Designing a minibinder against a SHOCT domain-containing protein

Target, a SHOCT domain-containing protein: MDWTDLIDTAFKVAGNSNQANRAEAVRTVEAAVADGEEPVASTAGRHPDHFRRGVLVLTTHRLLFLKDGKPPVPVPLTAVTDATVARTKFNGEVLTVVALTGSHRFEDVIKAEPFAERIRETAQAARTTPPPAPAPSGDRLVDQLERLAALRASGALTDEEFSRAKQRLIG

Starting binder, 80 residues: SRLLSELIRRYYERFSPAEIEEGLLEIREDLREARAQGGGRGLEELSPEFRRFLRRRDADPDEVIDEALEEVRAHARRNQ

Structure prediction before any mutation:
């Protein structure tokens, strides 16, 4: 699993084969990834905030959207609860990643259903760290808030991201 | 053209004319670089509808990009 090979493959799929853009994406990913974080899968897609298509990279820890040298848009997998695909008339296959931090939409995703399956599998693996014994009440909101707090404590979320996600859960 | 204007119109709700122009200029530059190597997609990267439009029109991709740039610039002038 070589980061360069994964990213090069994704750019070939996207149809943007400029070597400088690929090299910059590799540098951006290598600067962003944690020790022990490994590549899982990649494809092409468009983030709604960006006019142009970019690259989606799935790692053992998160989903990244990469476009040129701009900062990556991360979605931590421990926050992910679902990933779904819809076929649309104008935006191709739309991948929606449902997370505690909010829903993330990616448009015109290539081979979107296989990629969504890998997201679901990898997110499940990230969540299987053995939990503490279940509380007798089974309060789902408390569990979600505890998981959200753990994400902030681990550095996977900024304070701002934590606040937005908490507000969404409570409201 | 009217069809090209309709395809571009969908982006005005999501992106400023400046963002669209910047993106189109980047696509044009990438297309010019790729043509020396026998590749390049031009506006085909934007959507399946652009891909269908470009294939049916059988037009020079550079000319279509330049036409799209003029449409976005004209739109910006009308809407200030």
């Amino acid at each position: 699993m070589d980061w360069t090979d994964l990213i090069d493959t994704a750019f070939k799929v996207a149809g943007n084969s400029n070597q400088a853009n690929r090299a910059e994406a590799v540098r951006t990913v290598e600067a962003a990834v944690a020790d022990g974080e490994e590549p899982v899968a990649s494809t092409a897609g468009r983030h709604p905030d960006h006019f142009r298509r970019g690259v989606l990279v799935l790692t053992t820890h998160r989903l990244l959207f990469l476009k040129d040298g701009k900062p990556p848009v991360p979605v931590p997998l421990t926050a992910v609860t679902d990933a779904t695909v819809a076929r649309t008339k104008f935006n191709g296959e739309v991948l929606t990643v449902v997370a505690l931090t909010g829903s993330h939409r990616f448009e015109d995703v290539i081979k979107a259903e296989p990629f969504a399956e890998r997201i679901r599998e990898t997110a499940q693996a990230a969540r299987t760290t053995p939990p503490p014994a279940p509380a007798p009440s089974g309060d789902r909101l408390v569990d979600q808030l505890e998981r959200l707090a753990a994400l902030r404590a681990s550095g996977a979320l900024t304070d701002e991201e934590f606040s937005r996600a908490k507000q969404r859960l409570i409201g | 053209s009217r069809l090209l204007s309709e395809l571009i119109r969908r982006y005005y709700e999501r992106f400023s004319p400046a963002e669209i122009e910047e993106g189109l200029l980047e696509i044009r530059e990438d297309l010019r670089e790729a043509r020396a190597q026998g590749g390049g997609r031009g506006l085909e990267e934007l959507s399946p509808e652009f891909r269908r439009f470009l294939r049916r029109r059988d037009a020079d991709p550079d000319e279509v990009i330049d036409e799209a740039l003029e449409e976005v610039r004209a739109h910006a002038r009308r809407n200030q």

The site consists mostly of target loops, where aromatic Phe51 sits among charged residues such as Arg52, Arg53, Lys67 and Asp108. Every structure and binding verdict here comes from computation, not experiment. Each mutant is built on and compared with the baseline, the best design so far. All changes are in the binder.

1. Q: Gly23 (helix 2) grazes target Phe51 and Arg52, loop Glu45 pairs with that arginine, and loop Ser47 skims target Phe90 and Asp108. How do p.Gly23Asp, p.Glu45Gln and p.Ser47Pro look for binding? A: Promising: predicted binding improves greatly, and this becomes the baseline. Asp23 forms salt bridges with target Arg52 and Lys67, Gln45 hydrogen-bonds to target Gly15, Asn16, Arg52 and Arg53, and Pro47 rests on target Phe51. Charge pairing, hydrogen bonding and nonpolar packing may all contribute.

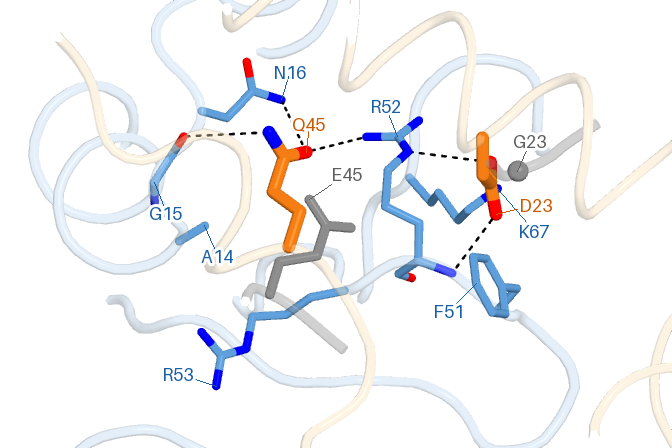
Changes p.Glu45Gln and p.Gly23Asp near target Asn16, Arg52 and Lys67, with old side chains gray, new ones orange and target residues blue. The close-ups each come from a single predicted structure, whose polar contacts are dashed; a bond that most other predictions lack is treated as absent in the text.

2. Q: Asp30 (helix 2) hydrogen-bonds to target Ser17, and loop Arg41 to the backbone of target Lys12. True or false: p.Asp30Glu with p.Arg41Leu strengthens binding. A: False; predicted binding gets much weaker. Glu30 only lies against target Asn16, and leucine's side chain cannot hydrogen-bond. Losing either polar attachment could be responsible.

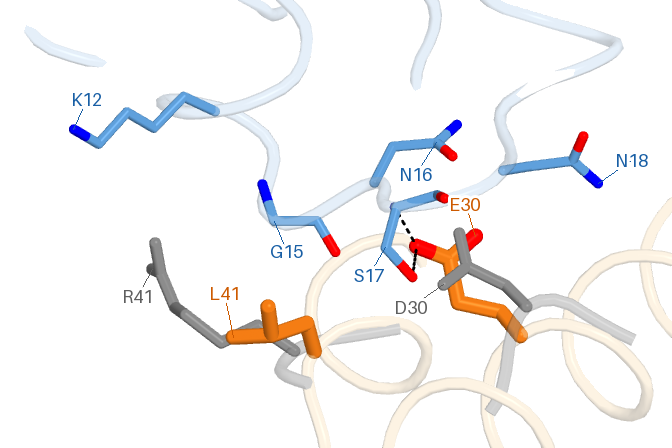
Changes p.Asp30Glu and p.Arg41Leu near target Lys12, Asn16 and Ser17.

3. Q: Ile20 and Leu24 (helix 2) press against target Phe51, while Arg51 (helix 3) pairs with target Asp108. Judge the p.Ile20Val, p.Leu24Val, p.Arg51Asn mutant: does binding drop? A: Yes, it is predicted to drop sharply. No reliable bound arrangement emerges. Shorter valines plausibly cover the ring less well, and neutral asparagine cannot keep the salt bridge.

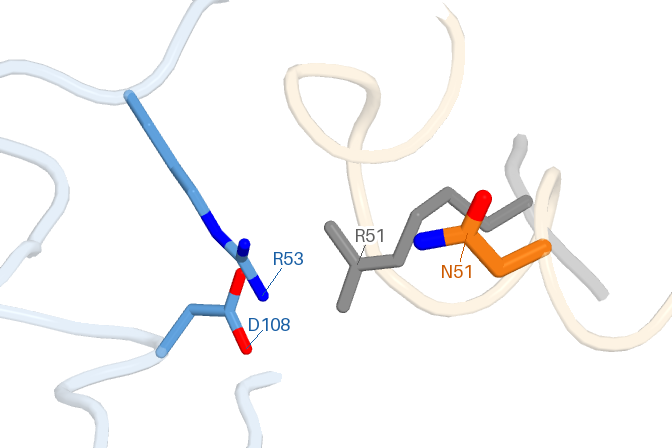
Change p.Arg51Asn with target Arg53 and Asp108.

4. Q: Asp30 bonds to target Ser17, loop Gly42 brushes target Gly15, and Gln45 bonds to target Gly15, Asn16, Arg52 and Arg53. Claim: the p.Asp30Ala, p.Gly42Ser, p.Gln45Glu mutant beats the baseline. Agree or disagree? A: Disagree; modelled binding is far worse. Ala30 loses its hydrogen bonds and Ser42 adds none. Glu45 gains a salt bridge to target Arg52 but releases the target Gly15 backbone bond, suggesting that charge does not compensate for the lost bonds.

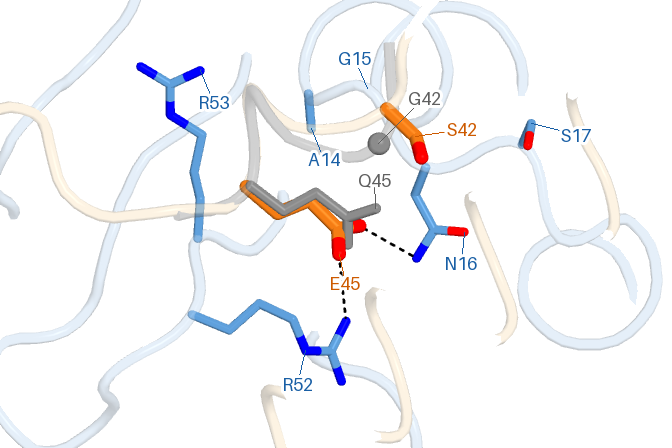
Changes p.Gln45Glu and p.Gly42Ser near target Gly15, Asn16 and Arg52.

5. Q: Loop residues Phe15 and Leu46 both contact target Phe51, and binder Pro48 (helix 3) meets target Asn91 and Asp108. How do p.Phe15Leu, p.Leu46Phe and p.Pro48His look? A: Poor; predicted binding deteriorates severely. The binder cannot be placed with confidence, so contacts offer no explanation. Reshaping the pocket around the target's ring may spoil the fit.

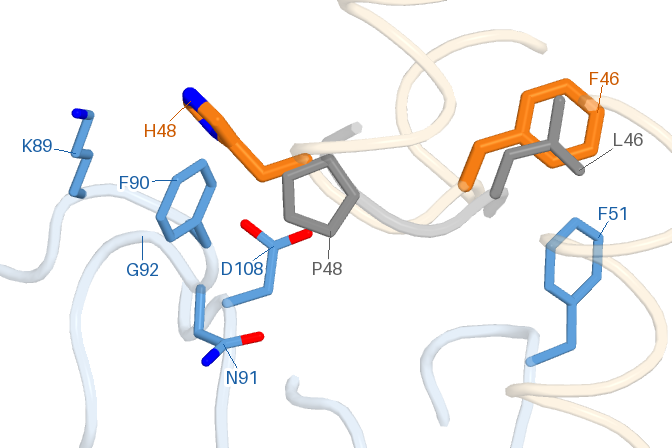
Changes p.Pro48His and p.Leu46Phe with target Phe51, Asn91 and Asp108.

6. Q: Phe15 covers target Asp49, His50 and Phe51. In helix 3, binder Arg51 pairs with target Asp108, and binder Arg52 skims target Lys89 and Phe90. True or false: p.Phe15Val, p.Arg51Trp and p.Arg52Asp strengthen binding. A: False; computed binding gets weaker. Val15 no longer reaches target Phe51, and neither Trp51 nor Asp52 holds a contact. The lost ring packing and salt bridge are likely causes.

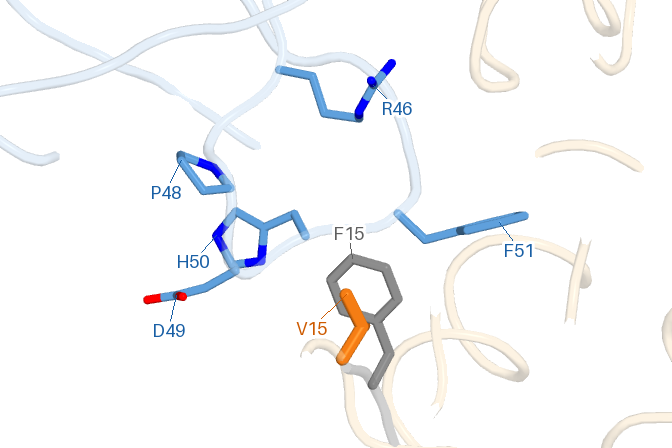
Change p.Phe15Val beside target Asp49, His50 and Phe51.

7. Q: In helix 2, Glu19 hydrogen-bonds to target His50 and the Phe51 backbone, while Glu33 hardly reaches target Ser17, Asn18 and Gln19. Judge the p.Glu19Ala, p.Glu33Arg mutant: does binding drop? A: Yes, predicted binding drops. Arg33 settles against target Asn18, but Ala19 loses contact, and binder Arg41 and Gln45 shed hydrogen bonds. These losses probably outweigh the new packing.

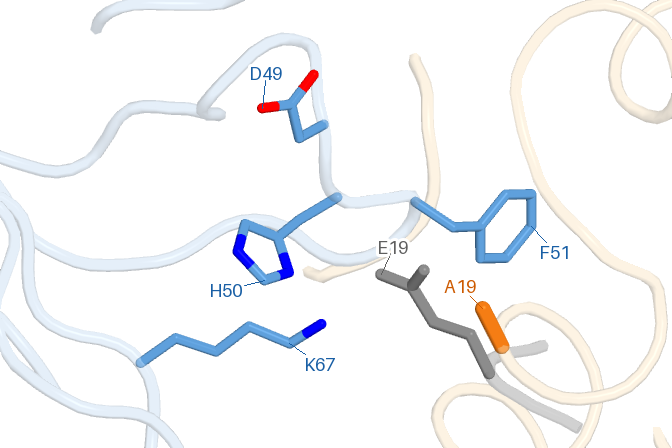
Change p.Glu19Ala beside target His50 and Phe51.

8. Q: Asp23 bridges target Arg52 and Lys67, Glu26 (helix 2) hydrogen-bonds to target Asn21, and binder Pro48 meets target Asn91 and Asp108. Claim: p.Asp23Gly, p.Glu26Asp and p.Pro48Glu make a better binder. Agree or disagree? A: Disagree; it is expected to bind far worse. Gly23 forfeits the bridges, Asp26 trades its bond for a pairing with target Arg52, and Glu48 bonds to the backbone of target Asp108. Lost bridges and repulsion from that aspartate may both hurt.

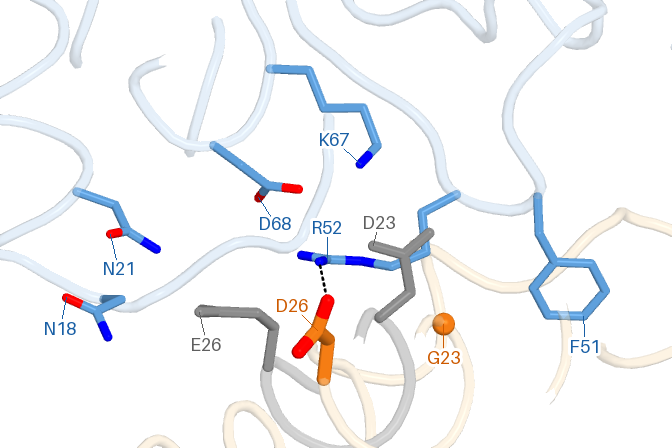
Changes p.Glu26Asp and p.Asp23Gly near target Asn21, Arg52 and Lys67.

9. Q: Phe15 covers target Asp49 through Phe51, Asp23 bridges target Arg52 and Lys67, and loop Glu44 makes a backbone bond to target Arg53. How do p.Phe15Leu, p.Asp23Glu and p.Glu44Asp look? A: Poor; modelled binding deteriorates greatly. Leu15 and Asp44 keep the old contacts, but Glu23 loses the salt bridge to target Arg52 and approaches acidic target Asp68. Its extra length is a likely, though unisolated, cause.

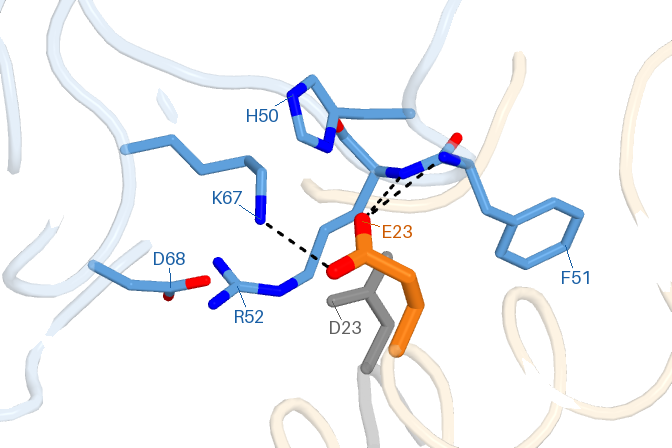
Change p.Asp23Glu among target Arg52, Lys67 and Asp68.

10. Q: Glu33 grazes the target's Ser17 loop, and Leu46 lies against target Phe51. True or false: p.Glu33Asn with p.Leu46Phe strengthens binding. A: False; predicted binding gets far weaker. Asn33 hydrogen-bonds to target Ser17, but Phe46 leaves target Phe51, and binder Asp23 loses its bridge to target Arg52. The bulkier ring may not fit where leucine does.

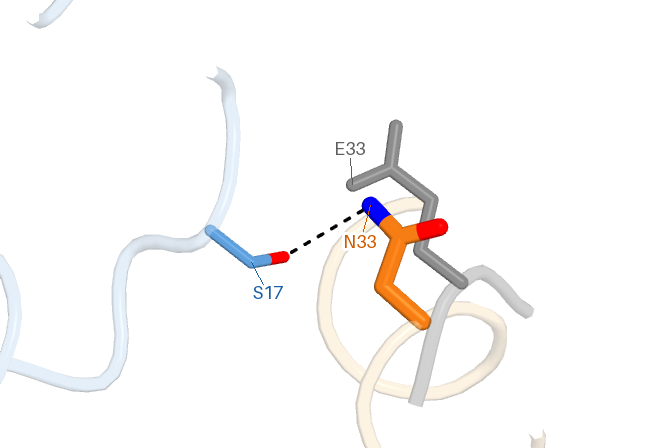
Change p.Glu33Asn near target Ser17, with the old binder overlaid on the new pose.

11. Q: Pro17 and Leu25 (helix 2) make no lasting contact with the target. Judge the p.Pro17Val, p.Leu25Glu mutant: does binding drop? A: No, predicted binding climbs, and both changes enter the baseline. Neither new residue engages the target, so contacts do not explain the gain. Added negative charge might suit this largely basic site.

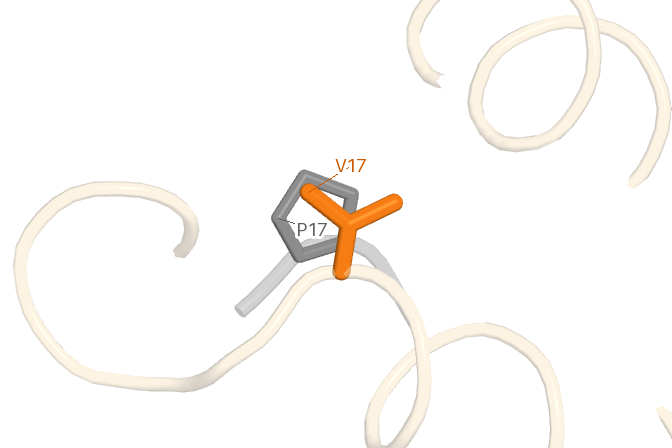
Change p.Pro17Val, with no target residue near enough to draw.

12. Q: Ile8 (helix 1) has no regular target partner, while Gly42 shares a backbone hydrogen bond with target Gly15. Claim: the p.Ile8Leu, p.Gly42Ala mutant beats the baseline. Agree or disagree? A: Disagree; computed binding is about equal, and the baseline stays. Leu8 remains uninvolved and Ala42 loses the bond. A new salt bridge from binder Glu44 to target Arg53 may compensate.

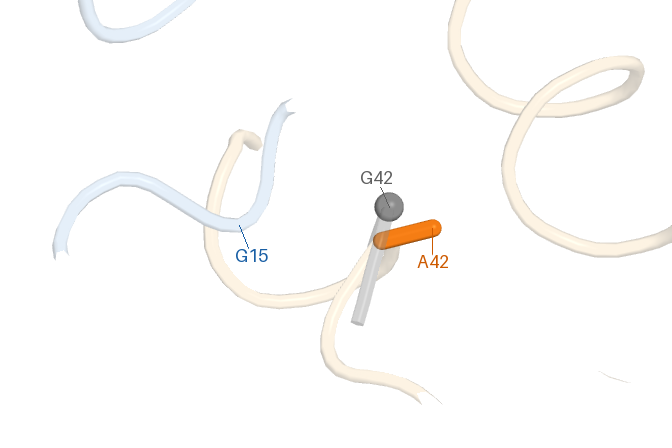
Change p.Gly42Ala beside target Gly15.

13. Q: Asp23 bridges target Arg52 and Lys67, while the binder's own Arg52 brushes target Lys89 and Phe90. How do p.Asp23Tyr and p.Arg52Tyr look? A: Poor; predicted binding deteriorates steeply. Tyr23 contacts only target Phe51, and binder Glu19 loses its hydrogen bonds. Tyr52 sits more snugly against target Lys89 and Phe90, apparently too little to replace the salt bridges.

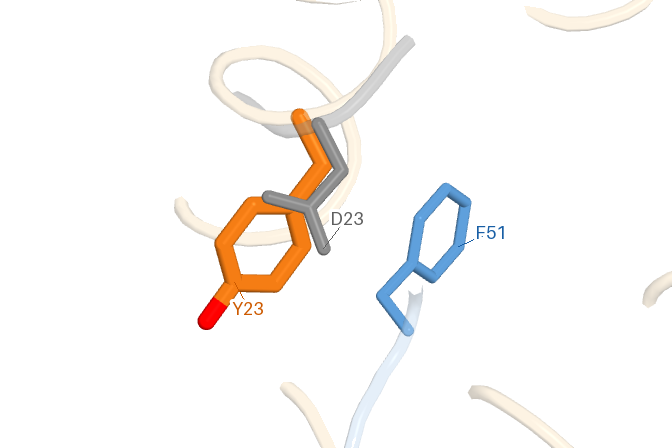
Change p.Asp23Tyr near target Phe51, with the old binder overlaid on the new pose.

14. Q: Leu24 and Pro47 touch target Phe51, and Ile27 (helix 2) leans on target Arg52. True or false: p.Leu24Phe, p.Ile27Lys and p.Pro47Arg strengthen binding. A: False; binding is expected to be much weaker. No dependable complex emerges. Crowding around the ring, or positive charges facing the target's arginines, could be responsible.

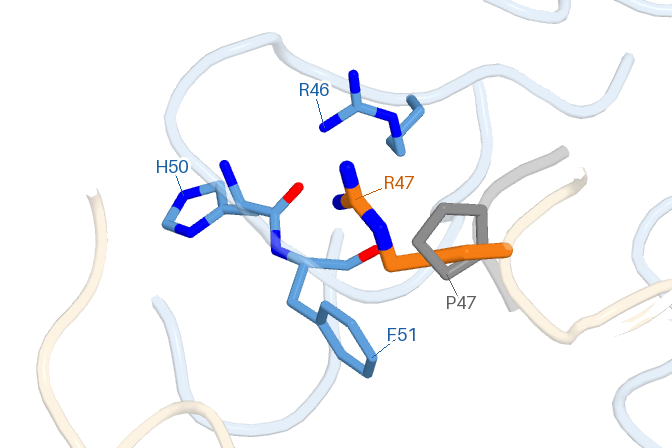
Change p.Pro47Arg near target Arg46, His50 and Phe51, with the mutant overlaid on the earlier pose.

15. Q: Ile8 and loop Ser16 lack stable target contacts, while Asp30 touches target Asn16 and bonds to target Ser17. Judge the p.Ile8Leu, p.Ser16Pro, p.Asp30Glu mutant: does binding drop? A: No, modelled binding climbs, and this becomes the baseline. Leu8 and Pro16 stay off the interface, while Glu30 meets target Asn18 and pairs with target Arg52. Binder Glu26 and Glu19 gain salt bridges to target Arg52 and Lys70, respectively, which plausibly helps. Mutant 2 also carries p.Asp30Glu, so the accompanying changes or the background seem to matter.

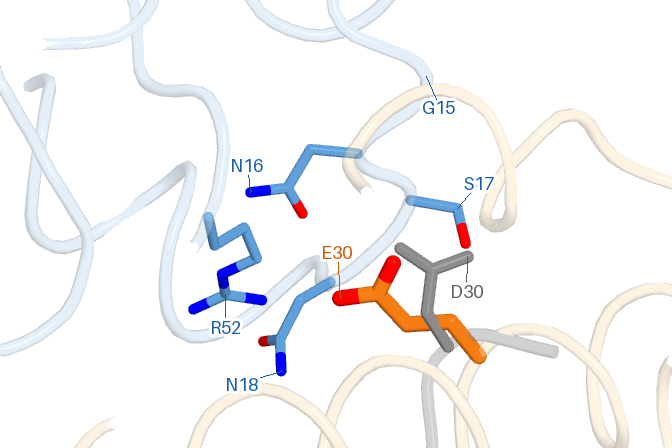
Change p.Asp30Glu near target Ser17, Asn18 and Arg52.

16. Q: Phe15 covers target Asp49 through Phe51, and binder Pro48 and Arg51 engage target Asp108. Claim: p.Phe15Tyr, p.Pro48Phe and p.Arg51Phe make a better binder. Agree or disagree? A: Disagree; predicted binding is far worse. Tyr15 hydrogen-bonds to target Arg46 and His50, and Phe48 spreads over target Phe90 through Gly92. However, the salt bridges from binder position 51 to target Asp108 and from binder Asp23 to target Arg52 disappear, probably outweighing those gains.

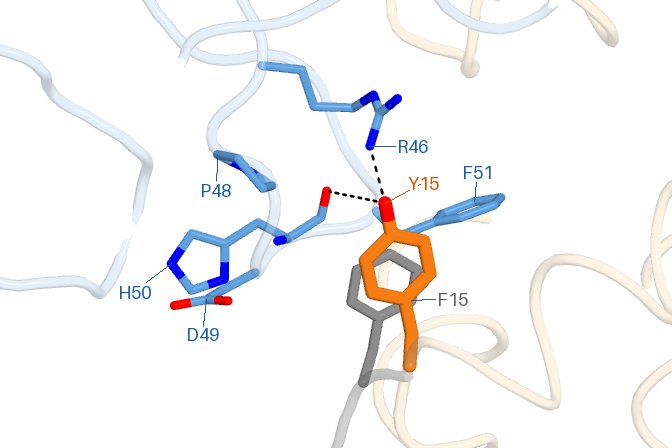
Change p.Phe15Tyr beside target Arg46, His50 and Phe51.

17. Q: Ile27 supports target Arg52, and Leu46 adjoins target Phe51. How do p.Ile27Gly and p.Leu46Glu look? A: Poor; computed binding deteriorates greatly. Gly27 scarcely reaches the arginine, while Glu46 leaves the ring to pair with it and binder Asp23 loses that pairing. Reduced nonpolar packing probably hurts, and glycine may loosen the helix.

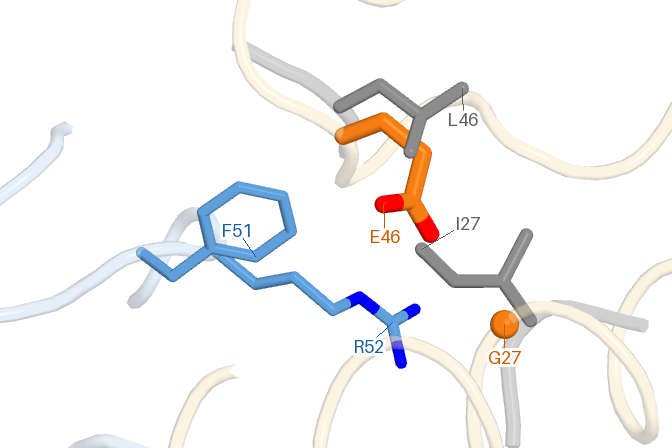
Changes p.Leu46Glu and p.Ile27Gly beside target Phe51 and Arg52.

18. Q: Ile27 lies along target Arg52, and Pro47 rests on target Phe51. True or false: p.Ile27Glu with p.Pro47Leu strengthens binding. A: False; predicted binding gets much weaker. Glu27 swaps packing for a salt bridge to that arginine, and Leu47 touches target Arg46 and Phe51. Binder Glu19 loses links to target Phe51 and Lys70, suggesting a wider disturbance of the fit.

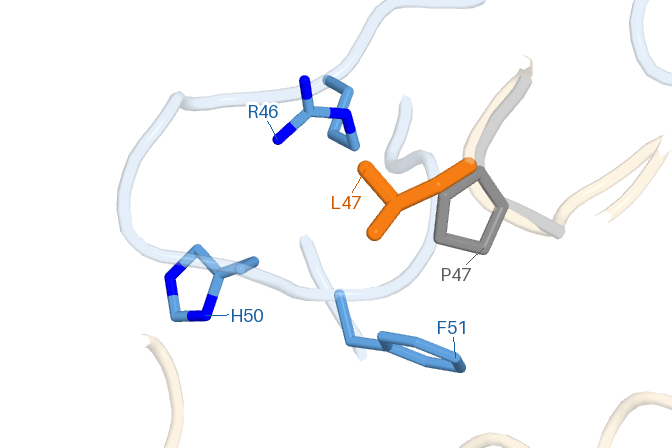
Change p.Pro47Leu near target Arg46, His50 and Phe51.

The best design is mutant 15, which also carries the changes of mutants 1 and 11. It has a confidently modelled interface and is predicted to bind far better than the start.

Final sequence: SRLLSELLRRYYERFPVAEIEEDLEEIREELREARAQGGGRGLEQLPPEFRRFLRRRDADPDEVIDEALEEVRAHARRNQ

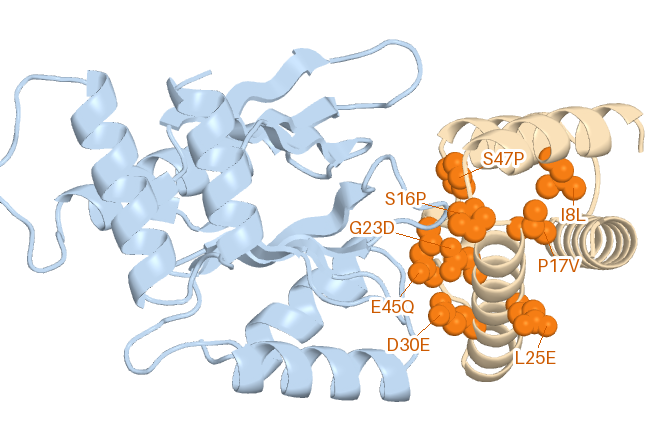
The final complex, with the target pale blue, the binder pale orange and side chains that differ from the start as orange spheres.

The predictions favor a close nonpolar fit around target Phe51, supplied by binder Tyr11, Phe15, Ile20, Leu24, Leu46, Pro47 and Phe50, with Ile27 against target Arg52. They also favor acids at binder positions 19, 23, 26 and 30, facing target Arg52, Lys67 and Lys70, with short aspartate preferred at 23. Binder Arg41 and Gln45 supply hydrogen bonds to the target's Lys12 to Asn16 stretch, while binder Pro48 and Arg51 hold target Asp108.

Because every mutant combines changes, these individual roles are inferences. The predictions argue against shrinking, enlarging or charging the side chains around target Phe51, replacing binder Asp23 or Arg51, and trading nonpolar packing at binder positions 27 and 46 for another salt bridge.